Engineer: The target is a C_GCAxxG_C_C family protein from a Candidatus Bathyarchaeota archaeon: MLLMLTDKTKGMLVNKALHYFNVEGWNCAESVYMAIFLDYYGMNVTPKTVSAYGGGIARTGSICGAVNVGVMAISQRFGRESVRQHPSHTQRPVLAFLKQIVSEFGAINCSQITKCQLSKLEGIREFRNGNVKENVCTPLLRKVVETFLYVVEE

The starting binder is a nanobody, numbered sequentially along its chain: QVQLQESGGGLVQAGGSLRLSCTASGRTSGILQMGWFRQAPGKDREFVAAILRSGIPTDNAGSVKGRFTISRDNAKNTVYLQMNSLKPEDTAVYYCAARVPGPDSSGRDTNYWGQGTQVTVSS

Predicted starting complex, target first:
């Protein structure tokens, strides 16, 4: 008989990410990082090392910060300890995770998912005026944490 | 690689309280989750409560909801089960468990178990 997480506890972890993002004002990368590395893994860390991942890496519209941290989180669980270990044991769960993100959001890049060029003032204004944080990024953070938990717990 | 030592069991009257402790030793840095199971005479082992390394309680069995509280002290590698409003049906051997993740995506997680501590609730 194995200790396992219930759906209630998985929901609590998702809600912590959303609370960091929507209430405390952390960016997407920082919010997912704390919900997973601090609250799930129990590591004594701050989100400092991922602060620049917001806006698809410093607002350049590259890979979504939440998605990037999801990959880091899977690597924390399954990453290899030696070059003699086969990398597929980490890559396979990451590919499954990315497939789920693409299936729901159509891409993994911030600019493609949000349809906003956050490197430009016009894109930042479009992001705010379209409530993109609430309508796009919040569901995305939920999906990232849920899919991470599915991949590592099941 | 992980050893668990329970303590705090004993005999108590119905309505009373006990606090169980479980201290982990060995390779404790890999423990993701700790918790408690119990086994009454003639019954299967059943889940009681669990807590993540972060201190987030993950589960409580419905039969003990509101009466038992799980907590942990990471500096001491110890988890506690505070048992209040004890009933004769809580009489069981209480086992500590520690979940350790498998080595990679092809491996399964493992529980390590303590030896158990007897709790007896008299009417």

How does it sit?

Analyst: Every structure and binding change here is a model's prediction, with nothing measured. The target's N-terminal M1, L2 and L3 lie against the binder's framework and CDR3. CDR1 touches target L3, Y40 and Y41, while CDR2 covers helical residues around M12 and D39. CDR3 also reaches target R77, F78 and H89, and its R99 and D109 form salt bridges with target E153 and R77, respectively.

Engineer: Does Q33M+R53K leave binding unchanged?

Analyst: No, predicted binding goes up, and this mutant becomes the reference. In CDR1, Q33 touches only target L3, whereas M33 also reaches M4 and L5. In CDR2, lysine rests against target G42 just as arginine does. Methionine plausibly suits that hydrophobic stretch, though the mutations arrive together.

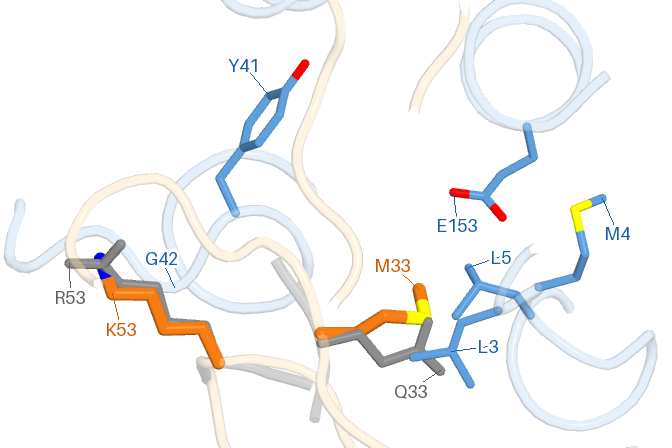
Q33M+R53K near target L3, M4, L5 and G42, with old side chains gray, new ones orange and target residues blue. Here and below, any dashes link polar atoms that lie close in one sampled model; the discussion ignores those that don't recur across predictions.

Engineer: What's the binding outcome of K53D+S106F?

Analyst: A large predicted reduction, so the reference stays. D53 gives up the contact with target G42 and only grazes Y41. In CDR3, S106 brushes target H89, while F106 lies against H89 and R92. Reversing the charge near target D39 could be costly, but this pair cannot assign blame.

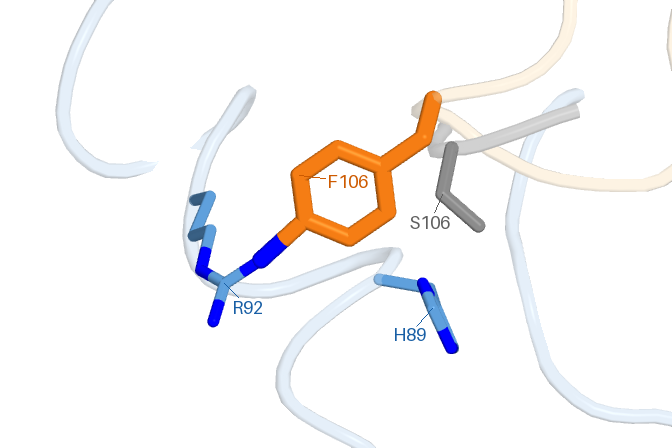
S106F beside target H89 and R92.

Engineer: Is T58K deleterious to binding?

Analyst: Yes, it is predicted to be, and is dropped. CDR2's T58 skims target M4, L5, T6 and T9. Lysine contacts M4 and hydrogen-bonds to its backbone, but binder L52, D104 and S105 lose contacts with target Y40, H89 and P93, respectively. The longer side chain may unsettle the wider fit.

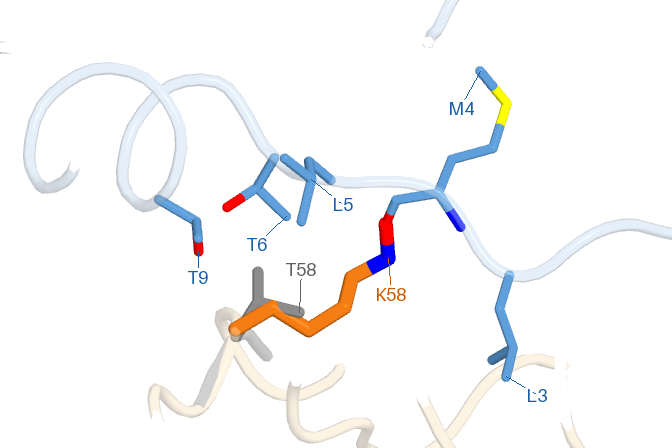
T58K beside target L3 to T6 and T9.

Engineer: I'm deciding whether to order S105G. Does it bind better or worse than the reference?

Analyst: Neither, the prediction is about the same, so serine stays. CDR3's S105 touches target F78, H89 and P93. Glycine loses that packing, and binder D104 leaves H89, but a backbone hydrogen bond holds G105 to H89. The serine side chain appears dispensable.

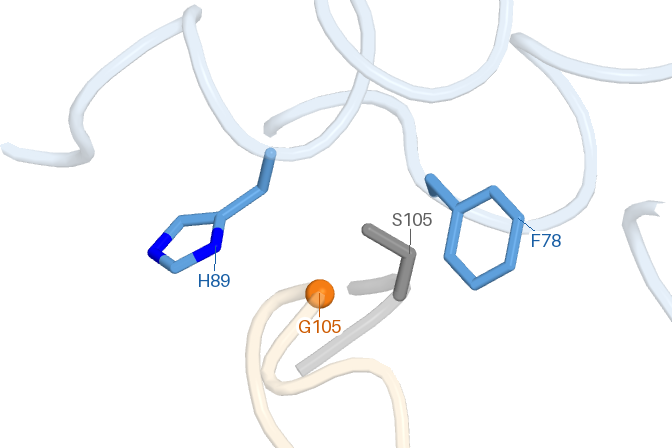
S105G near target F78 and H89, with the old binder laid onto the new pose.

Engineer: Can I order G102P without worrying about losing binding?

Analyst: Yes, binding is expected to improve, and this becomes the reference. In CDR3, proline gives up glycine's backbone hydrogen bond to target R77, but the backbones of binder S105 and G107 now bond to R77. D104 and S105 leave target H89, and S106 settles against it. Proline's restricted backbone may shape the loop around the arginine.

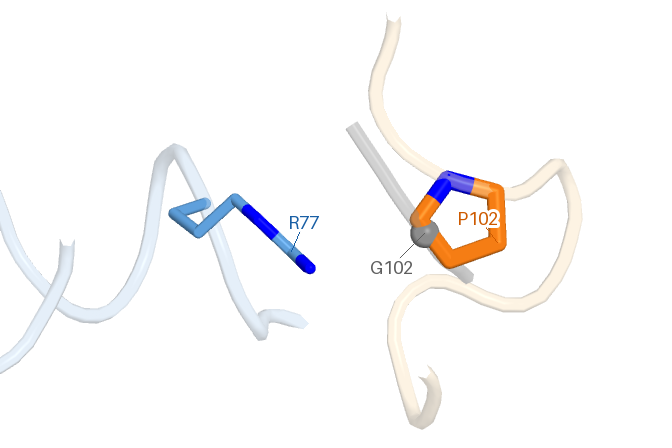
G102P beside target R77.

Engineer: Does P102G+T110K leave binding unchanged?

Analyst: No, modelled binding goes down, so neither is kept. CDR3 position 110 only grazes target L2 with either residue. G102 has no lasting target contact, and the S105 and G107 bonds to target R77 disappear. That fits proline organizing the loop, although lysine may contribute to the loss.

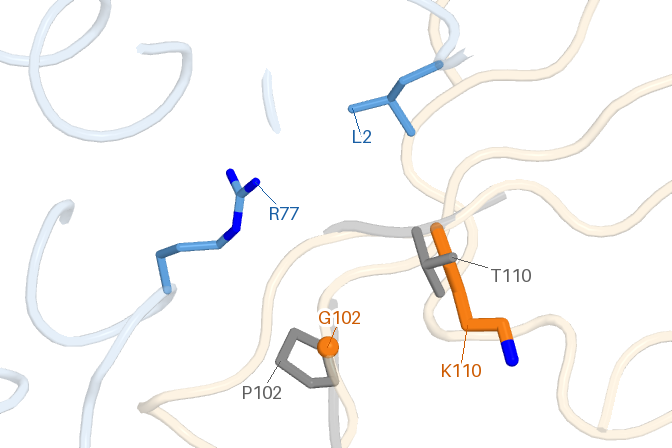
P102G+T110K near target R77 and L2.

Engineer: What's the binding outcome of S54G?

Analyst: No meaningful predicted shift, and the reference stands. CDR2's S54 hydrogen-bonds to the backbone of target D39, while glycine merely brushes L38, D39 and G42. Binder I56 trades D39 for target M12 and L13, which may compensate.

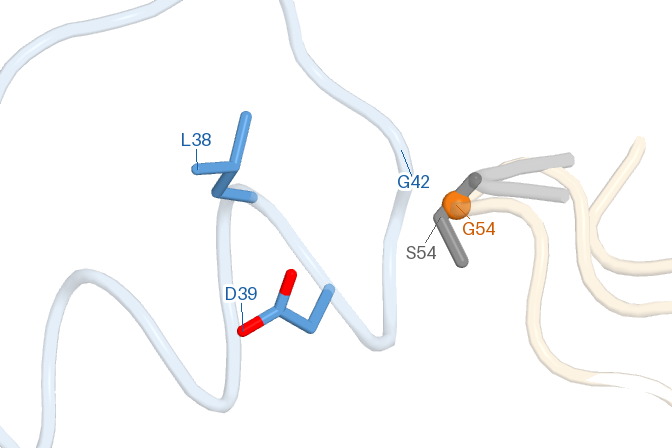
S54G beside target L38, D39 and G42.

Engineer: Is G107E deleterious?

Analyst: No, it is neutral in the model and isn't adopted. Either residue bonds to target R77 through its backbone, and the new carboxylate makes no salt bridge. Binder S105 switches its hydrogen bond from R77 to the backbone of target F78.

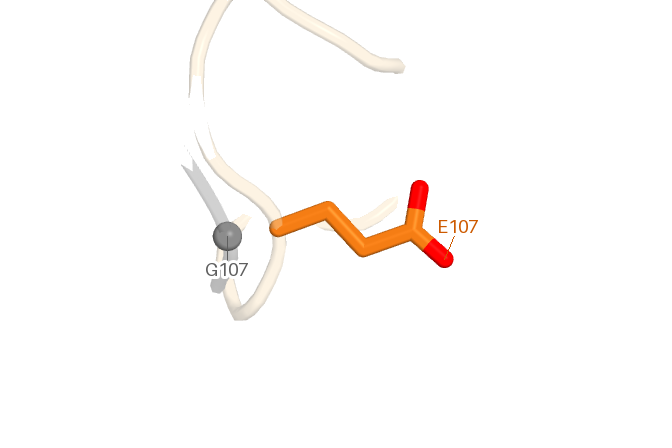
G107E, with no target residue close enough to be drawn.

Engineer: Would S106F alone bind better or worse than the reference?

Analyst: Neither, it is predicted to be about the same, so we keep serine. Phenylalanine retains the contact with target H89 and adds R80 and Q85, while binder I56 gains M12. Those extra contacts bring no evident benefit. This points to K53D in the earlier large loss, though the reference has since changed.

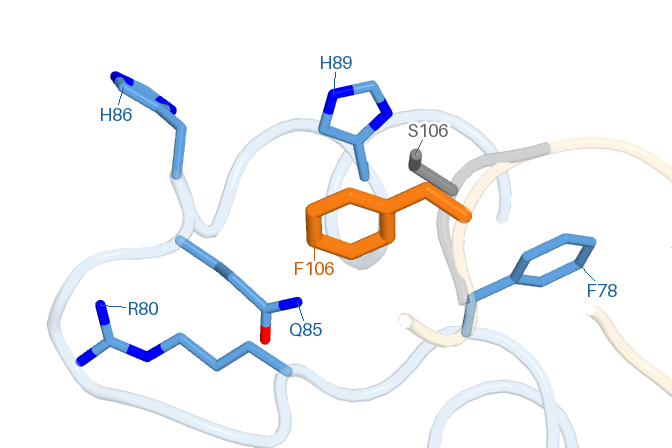
S106F among target F78, R80, Q85, H86 and H89.

Engineer: Can I order S106A without losing binding?

Analyst: Yes, binding is expected to hold steady, and the reference is unchanged. Alanine lies against target H89 as serine does, so neither a hydroxyl nor bulk seems necessary here.

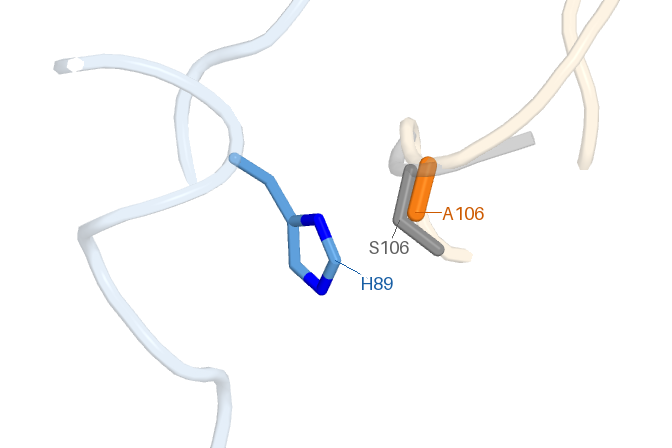
S106A beside target H89.

Engineer: Does K53R leave binding unchanged?

Analyst: Yes, unchanged in the prediction, so lysine stays. Both positive residues touch target G42, and binder T58 picks up L5. This suggests Q33M supplies the gain in the first mutant.

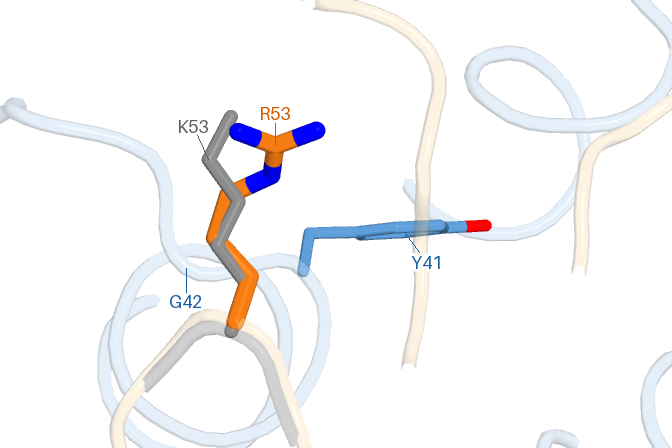
K53R beside target Y41 and G42.

Engineer: What's the binding outcome of P103R+S105G?

Analyst: A predicted improvement, making it the reference. In CDR3, P103 has no persistent contact, while arginine just reaches target E81. G105 keeps the backbone bond to target R77 but loses F78. Binder P102 now presses against R77, and I56 against M12. Charge attraction or a reshaped loop might help, but no salt bridge to E81 appears. S105G alone is neutral only in an earlier background, so credit stays with the pair.

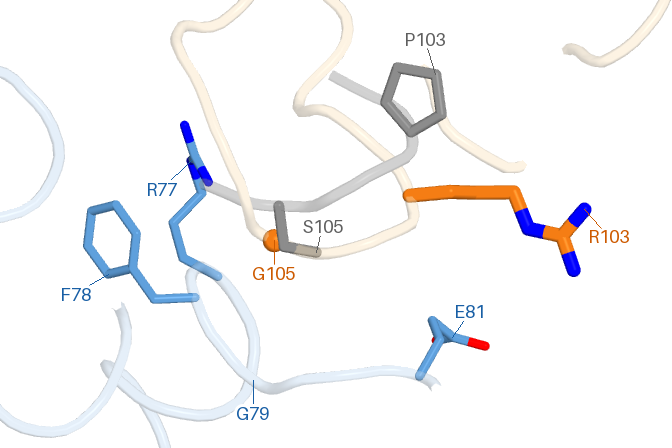
P103R+S105G near target R77, F78, G79 and E81.

Engineer: Is L52Y+D59K deleterious?

Analyst: Yes, severely in the prediction, and both CDR2 mutations are discarded. Tyrosine keeps leucine's contacts with target L5 and Y40 and adds a hydrogen bond to E153. K59 touches target T6 but loses aspartate's salt bridge to K8. Binder M33 also loses L5, P57 its backbone bond to T9, and P102 its packing against R77. Charge repulsion, crowding or both could be responsible.

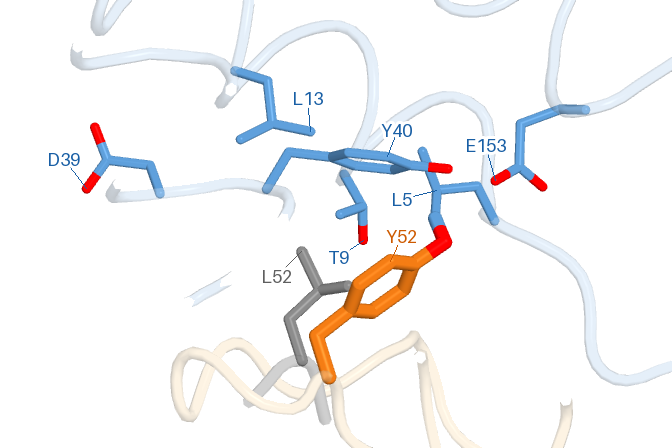
L52Y near target L5, Y40 and E153.

Engineer: I'm considering S54A+I56L. Better or worse than the reference?

Analyst: Neither, modelled binding is similar, and the reference holds. Alanine still touches target D39, without the hydrogen bond. Binder position 56 shifts from target M12, K16 and D39 to L13 and K16, and D59 gains a backbone bond to T6. This helical surface seems to accept either branched hydrophobic residue.

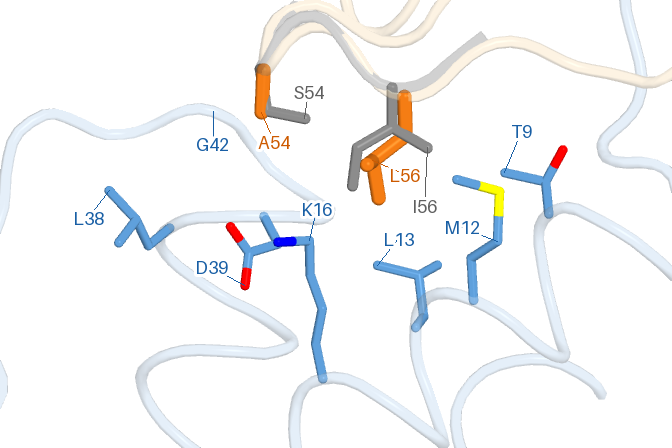
S54A+I56L near target M12, L13, K16 and D39.

Engineer: Can I order D109W without worrying about losing binding?

Analyst: No, predicted binding drops, so aspartate stays. Tryptophan still touches target L2, lies against R77 and hydrogen-bonds to the backbone of V152, but the R77 salt bridge is gone. Binder L52 also loses target L5, and D104 its backbone bond to Q85. Aromatic bulk seems a poor substitute for the charge pair.

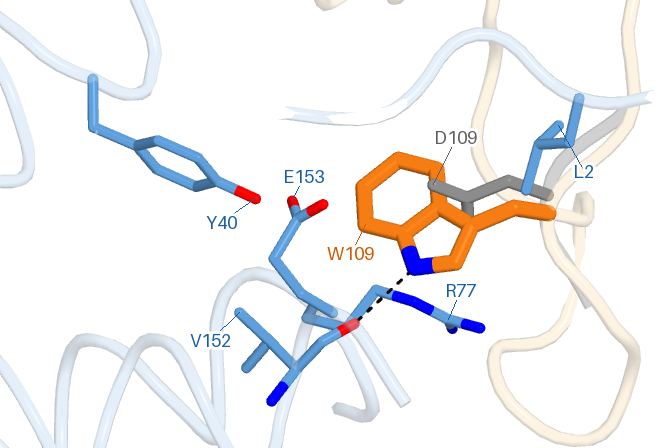
D109W near target L2, R77 and V152.

Engineer: Which design is best overall?

Analyst: Q33M+R53K+G102P+P103R+S105G, predicted to bind far better than the start, with a confidently modelled interface: QVQLQESGGGLVQAGGSLRLSCTASGRTSGILMMGWFRQAPGKDREFVAAILKSGIPTDNAGSVKGRFTISRDNAKNTVYLQMNSLKPEDTAVYYCAARVPPRDGSGRDTNYWGQGTQVTVSS

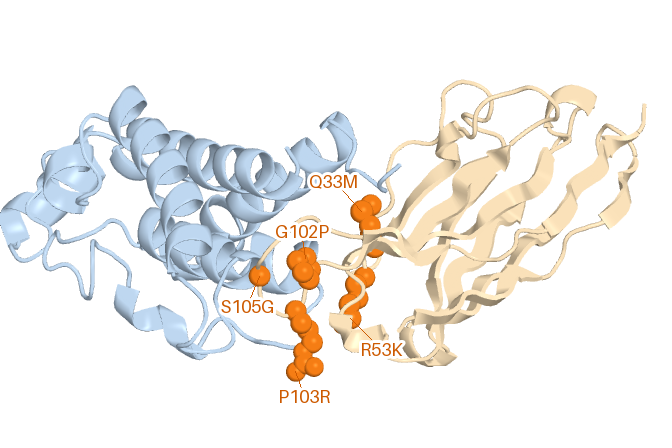
The final complex, with the target pale blue, the binder pale orange and side chains that differ from the start as orange spheres.

Engineer: What does this target want from a binder?

Analyst: The predictions favor hydrophobic cover for its N-terminal M1 to L5, supplied by binder M33, F37, F47 and L52, with N111 bonding to the backbone. L32 covers target Y40 and Y41, and isoleucine or leucine at binder 56 suits the helix around K16.

Around target R77, they favor proline at binder 102, backbone hydrogen bonds from 105 and 107, and aspartate at 109, with R103 and G105 helping as a pair. The design also retains salt bridges from binder D59 to target K8 and from R99 to E153.

Binder 53 accepts lysine or arginine, while 54, 106 and 107 tolerate the substitutions tried. The predictions argue against T58K, D109W and the pairs K53D+S106F, P102G+T110K and L52Y+D59K. A new hydrogen bond is a poor trade here when the surrounding fit or a salt bridge is lost.